Nanobody mutations against a DUF3224 domain-containing protein

Target, from Alteromonadales: MTATGTFEVDLSPQKDEAAPVGRMLIDKTYQGDLVGKGIGQMISKRTDNGVAVYFAIEEFEGTLQGKSGTFTLLHNGKMSAEVQSLDITILEGSASGELTGLTGAMRIIQQDGKHSYELDFEL

Starting nanobody: QWQLVESGGGLVQAGGSLRLSCTASGFTFSNYFMGWYRQTAGNEREWVAFIHLGGKTLYADSVKGRFTISRDNAKNTVYLQMNSLKPEDTAVYYCAALDLASMFFSWGQGTPVTVSS

Predicted starting complex, target first:
């Protein structure tokens, strides 16, 4: 099954002098087939030659096509000068409420500054 | 309608300085990592500097202490102040924007910099 919609996002860098990696808070508001909030934390590392990785854990709370619950999204992003990728998956076993047993993967499309998602899921 | 437009390149003598600018239009600048890359003929683009959303800066070893990246979110502009220029700094300099929410990555058209000995 596929759920679609948009989200607004705010990324807030955190100052942490002791941490060896960069840290950000993720604050998303989902519209469409997902309605709710995504709150997460991202960590990142960059090499001296400009290659970077980004990982995040995002907690969703709201509804998926009218079914209420929570679930966790795992983000794995990679970047270099020529190549970038982002894999987002539902952490198996993380879903609650009417979403219990939810599995899937999310794609994000960015067009003209607007973020859209496509969640391929099984419930 | 996403655009990144670089300016400020040109010819300069070794030991001189240039300030590059990159102005963004068509997106919310404050949500992006901004950076500078450079490319010489026949070579791959090389990372020069990045500035994070919160203003933290990172530099390639070859430019540390000589180059400074900064951003003005109100003007949707990122700058590269290049001091103590060397002939090895001769390249086309590209502005880049990275949207971490999607890993979408954009380039400007480039601005040439020539450092004469």
């Amino acid at each position: 099954m596929t759920a679609t919609g948009t989200f607004e996002v705010d990324l807030s860098p955190q100052k942490d002098e002791a941490a060896p990696v960069g840290r950000m808070l993720i604050d998303k508001t989902y519209q469409g087939d997902l309605v709710g909030k995504g709150i997460g934390q991202m960590i990142s590392k960059r090499t001296d030659n400009g290659v970077a990785v980004y990982f995040a854990i995002e907690e969703f709370e709201g509804t998926l096509q009218g079914k209420s619950g929570t679930f966790t999204l795992l983000h794995n992003g990679k970047m270099s000068a020529e190549v970038q990728s982002l894999d987002i998956t539902i952490l198996e076993g993380s879903a609650s409420g009417e979403l219990t047993g939810l599995t899937g993967a999310m794609r994000i499309i960015q067009q003209d500054g607007k973020h859209s998602y496509e969640l391929d899921f099984e419930l | 309608q996403w655009q990144l437009v670089e300016s400020g390149g040109g010819l300069v003598q070794a030991g001189g300085s240039l300030r590059l600018s990159c102005t963004a239009s068509g997106f919310t600048f404050s949500n992006y990592f901004m950076g500078w890359y450079r490319q010489t003929a026949g070579n791959e683009r090389e990372w020069v500097a990045f500035i994070h959303l919160g203003g933290k800066t990172l530099y390639a070893d070859s430019v540390k202490g000589r180059f400074t990246i900064s951003r003005d979110n109100a003007k949707n502009t990122v700058y590269l102040q290049m001091n103590s220029l060397k002939p090895e700094d001769t390249a086309v300099y590209y502005c880049a924007a990275l949207d971490l929410a999607s890993m979408f990555f954009s380039w400007g058209q480039g601005t040439p910099v020539t450092v004469s000995s």

The site lies mostly on the target's strands, where L11, M24, M42, Y54, M79 and L86 offer hydrophobic surface alongside polar R46, Q110 and H115. Numbering runs sequentially along each chain, not by an antibody scheme, and mutated positions are always the binder's.

All structures and binding changes here are computed predictions, not measurements. Each mutant is made from and compared with the baseline, the best design so far.

Q: CDR3 takes L to S at position 98, S to Y at 102 and M to L at 103. The old residues touch target Y54, M79 and I108, among others. Is the predicted result gain, loss or neutral?

A: Loss. The mutant cannot be placed reliably, so no contact or single mutation can be blamed.

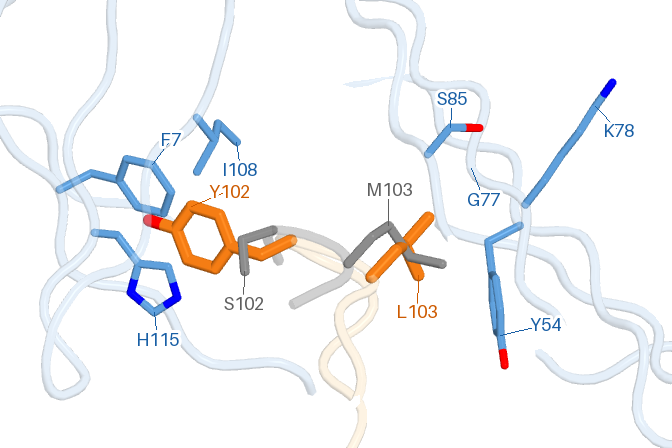
Mutations M to L at 103 and S to Y at 102, overlaid on the baseline pose near target Y54 and I108, with old side chains gray, new ones orange and target residues blue. Here and below, any dashes link polar atoms that lie close in one sampled model; the description keeps to bonds found in a majority of the models.

Q: Do F to R at position 50 and L to V at 53 and 98 strengthen or weaken predicted binding? In CDR2, F50 touches target R46 and M79, and L53 touches target L11, P13 and M24.

A: They are predicted to weaken it. The pose is uncertain, but charge repulsion from target R46 and reduced hydrophobic packing are plausible causes.

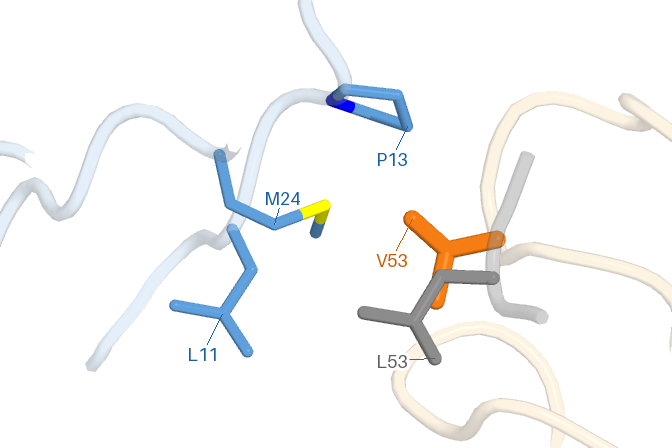
Mutation L to V at 53, with target L11, P13 and M24.

Q: Would F to R at position 50, S to M at 102 and F to L at 105 improve the baseline? CDR3's F105 rests on target M79 and Q84.

A: No, a predicted setback. With no dependable pose, the cause remains open.

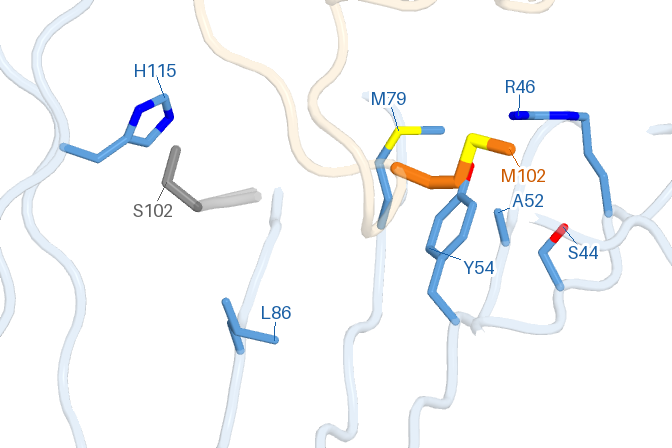
Mutation S to M at 102, overlaid on the baseline pose, with target L86 and H115.

Q: Do F to I at position 50 and S to I at 102, which touches target I108, help or hinder?

A: Neither; predicted binding is similar, and the baseline stays. The nanobody sits differently, with I50 on target P13 and I102 on target M79, so this says little about the original contacts.

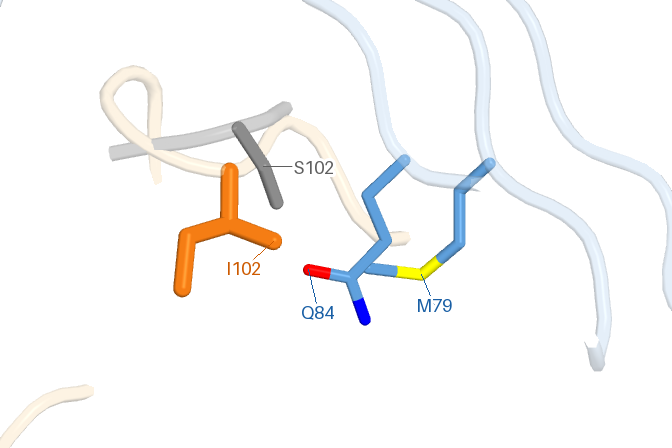
Mutation S to I at 102 near target M79 and Q84, with the old binder overlaid on the new pose.

Q: CDR1's F33 lies against target M24 and Y54. Is predicted binding gained or reduced with F to Y at position 33?

A: Reduced. The added hydroxyl may fit poorly, though no reliable pose confirms this.

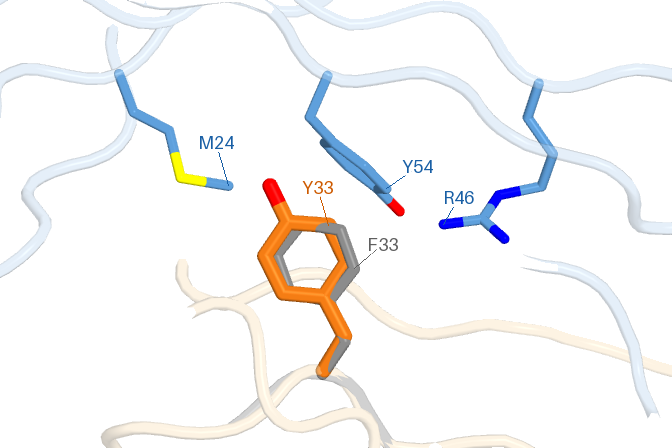
Mutation F to Y at 33, overlaid on the baseline pose near target M24, R46 and Y54.

Q: Binder M103 contacts target Y54, G77, K78, M79, S85 and L86. Is M to Y at position 103 favourable or unfavourable?

A: Neither; it looks neutral in the prediction and is not kept. In a changed pose, tyrosine retains target Y54, S85 and L86, perhaps supplying comparable packing.

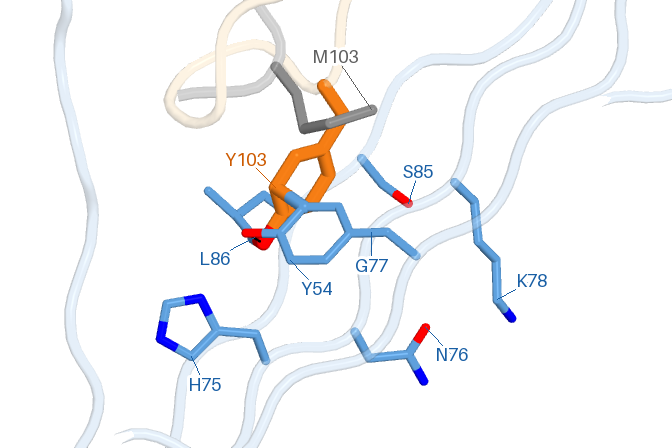
Mutation M to Y at 103, with target Y54, S85 and L86.

Q: Label F to E at position 33, replacing the ring against target M24 and Y54, as gain, loss or neutral.

A: A large predicted gain, and the new baseline. E33 forms a salt bridge with target R46 and a hydrogen bond to target Y54, suggesting that a carboxylate satisfies polar partners the ring cannot. Binder N31 also gains a hydrogen bond to target V9's backbone.

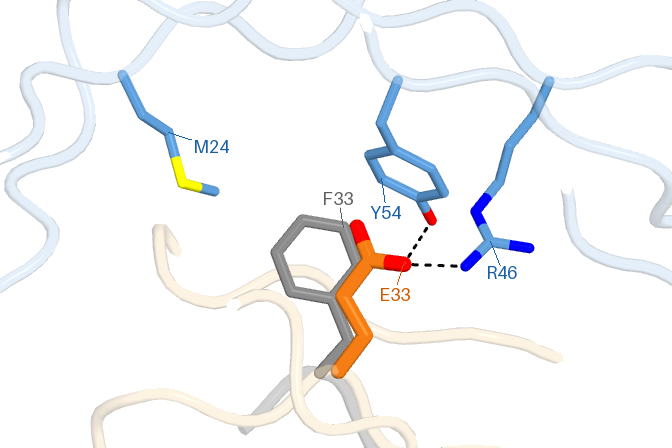
Mutation F to E at 33, with target M24, R46 and Y54.

Q: Do F to Q at position 50, L to Y at 58 and F to T at 104 strengthen or weaken binding? The two CDR2 residues touch target R46, and CDR3's F104 touches target Q110.

A: They are predicted to strengthen it, and all three are kept. Q50 and Y58 still contact target R46, T104 hydrogen-bonds to target Q110, and binder K64 gains a salt bridge with target D48. Better polar pairing may outweigh contacts lost elsewhere, but the credit cannot be divided.

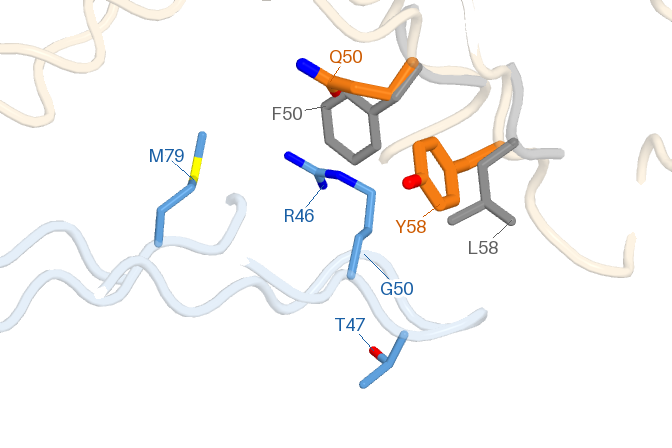
Mutations F to Q at 50 and L to Y at 58, with target R46 and M79.

Q: Would Q to N at position 50 and L to P at 100 improve the baseline? Q50 touches target R46, while CDR3's L100 covers target L11, M24, M42 and Y54.

A: Yes, a predicted improvement, and both carry forward. Each keeps its partners, while binder M103 adds target M79 and binder F105 adds target S80. Proline may steady the loop, though the shorter amide could also contribute.

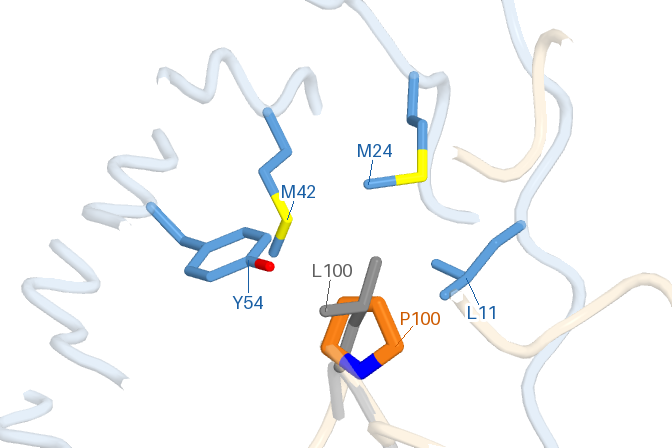
Mutation L to P at 100, with target L11, M24, M42 and Y54.

Q: Are E to M at position 33, H to T at 52 and M to F at 103 an asset or a liability? E33 pairs with target R46, CDR2's H52 touches target G22 and M24, and M103 packs around target Y54.

A: A large predicted liability. No trustworthy pose emerges, but removing the carboxylate probably contributes.

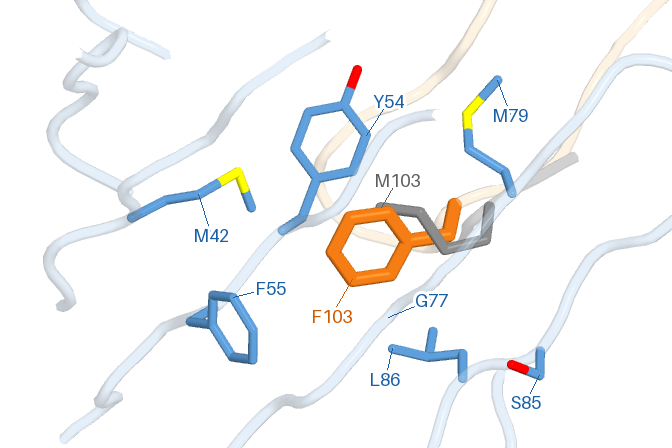
Mutation M to F at 103, with target Y54, M79 and L86.

Q: Is predicted binding gained or reduced with P to L at position 100 and F to N at 105? P100 covers the patch around target M24, and F105 touches target M79, S80 and Q84.

A: Reduced. Leucine keeps proline's partners, but N105 only grazes target M79, and binder N31 loses its hydrogen bonds to the target backbone. Lost ring packing and a looser loop could both matter.

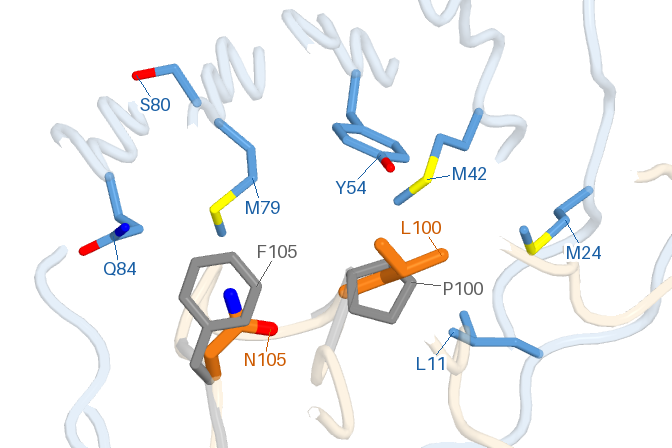
Mutations P to L at 100 and F to N at 105, with target M24, Y54, M79 and Q84.

Q: State whether N to V at position 31 with F to Y at 105 is favourable or unfavourable. CDR1's N31 hydrogen-bonds to the backbone of target V9 and L11.

A: Predicted to be unfavourable. Valine's side chain cannot make those bonds, and Y105 keeps target M79 and Q84 but loses S80. Either change may be responsible.

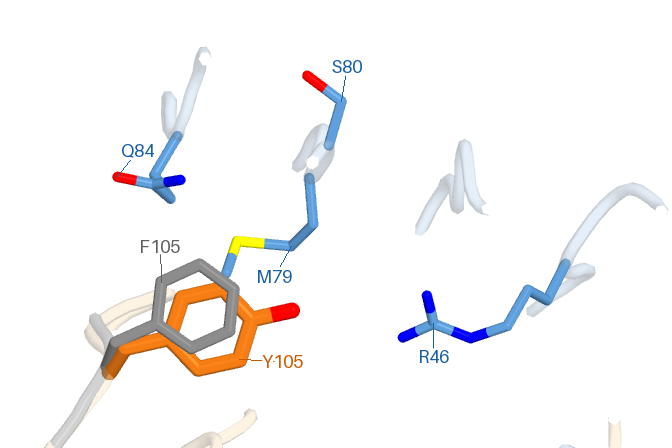
Mutation F to Y at 105, with target M79, S80 and Q84.

Q: Label P to R at position 100 with F to A at 105 as gain, loss or neutral. The old rings rest on patches around target M24 and M79, respectively.

A: A predicted loss. R100 hydrogen-bonds to target Y54 but brings positive charge near target R46, while A105 hardly reaches target M79. Repulsion and lost packing are likely costs, alongside lost bonds from binder N31 and K64.

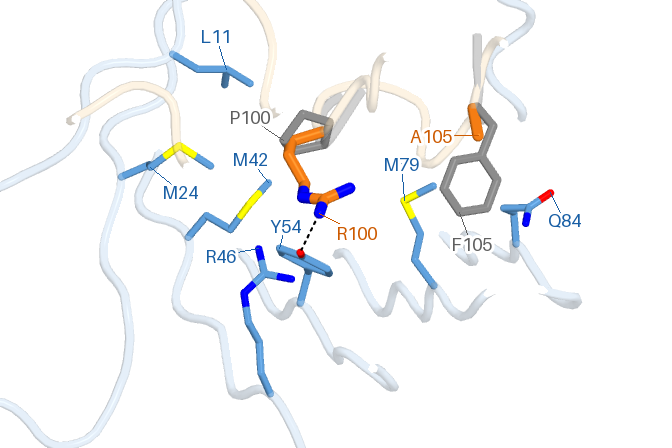
Mutations P to R at 100 and F to A at 105, with target R46, Y54 and M79.

Q: Do N to F at position 50, Y to L at 58 and F to A at 105 strengthen or weaken binding? N50 and Y58 both touch target R46.

A: They are predicted to weaken it. Both CDR2 replacements keep that contact, but A105 retains only target Q84, and binder T104 loses its hydrogen bond. The ring at 105 again seems useful, though its effect is not isolated.

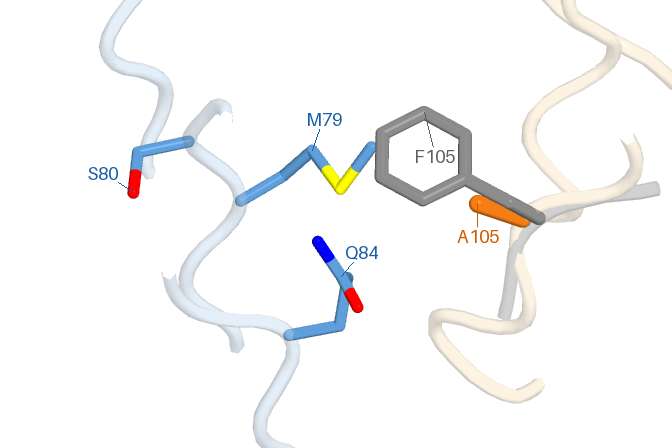
Mutation F to A at 105, with target M79, S80 and Q84.

Q: Would E to W at position 33 and P to Y at 100, both currently contacting target Y54, improve the baseline?

A: No, a large predicted setback. W33 lies on target M24 without the salt bridge, Y100 meets target M42, A52 and Y54, and binder N31 loses its hydrogen bonds. Added bulk apparently cannot replace these polar links.

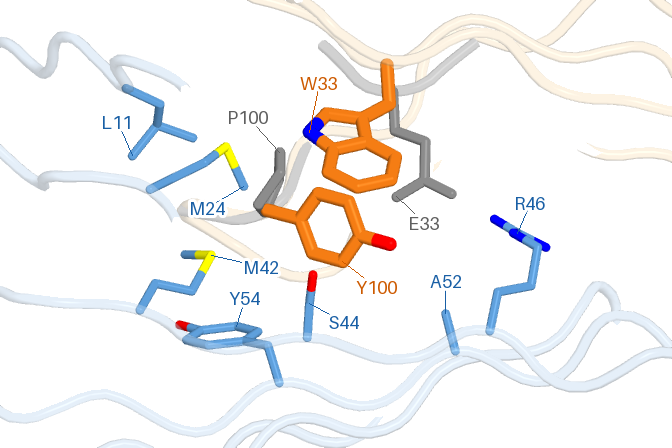
Mutations E to W at 33 and P to Y at 100, with target M24, R46 and Y54.

Q: Do N to S at position 31, Y to F at 58 and S to N at 102 help or hinder? N31 bonds to the target backbone, Y58 touches target R46, and S102 skims target L86, I108, Q110 and H115.

A: They are a large predicted liability. S31 only brushes target D10 and L11, F58 stays on target R46, and N102 presses against target I108 and Q110. Lost hydrogen bonds from binder positions 31 and 104 may explain part of the drop.

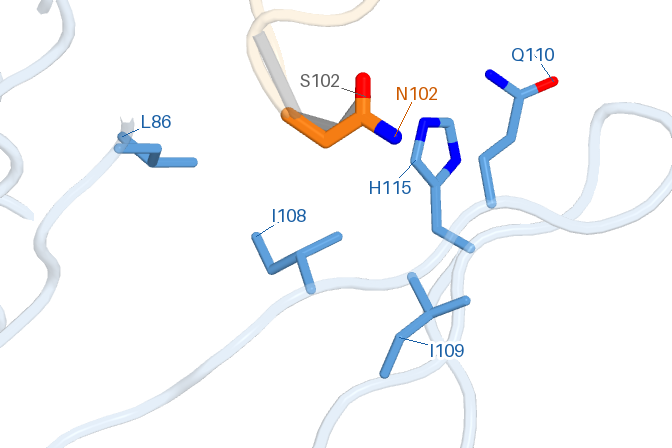
Mutation S to N at 102, with target I108, Q110 and H115.

Q: Binder E33 bonds to target R46 and Y54. Is predicted binding gained or reduced with E to L at position 33?

A: Greatly reduced. Leucine scarcely contacts either partner. As a lone mutation, it supports the inference that glutamate's charge and hydrogen bonding matter here.

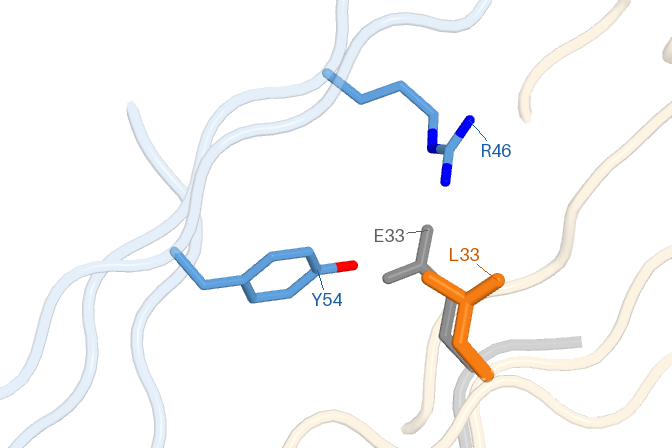
Mutation E to L at 33, with target R46 and Y54.

The best design carries E33, N50, Y58, P100 and T104, and is predicted to bind far better than the start.

Final nanobody: QWQLVESGGGLVQAGGSLRLSCTASGFTFSNYEMGWYRQTAGNEREWVANIHLGGKTYYADSVKGRFTISRDNAKNTVYLQMNSLKPEDTAVYYCAALDPASMTFSWGQGTPVTVSS

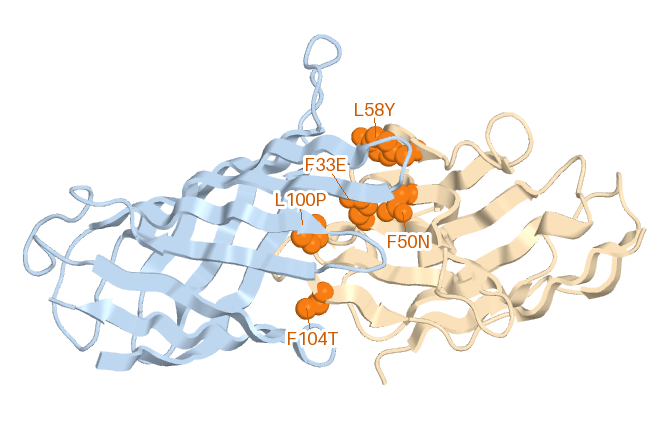
The final complex, with the target pale blue, the binder pale orange and side chains that differ from the start as orange spheres.

Above all, the predictions favour glutamate at binder position 33, pairing with target R46 and Y54. Evidence from combined mutations also supports asparagine at 31 for backbone hydrogen bonds, N50 and Y58 against target R46, and a small polar threonine at 104 for target Q110. For hydrophobic packing, they favour proline at 100 near target M24 and phenylalanine at 105 on target M79, with binder M103 covering target Y54 and L86.

They argue against hydrophobic or aromatic residues at 33 and, less directly, against arginine at 50 or 100, small side chains at 105, and removing the amide at 31.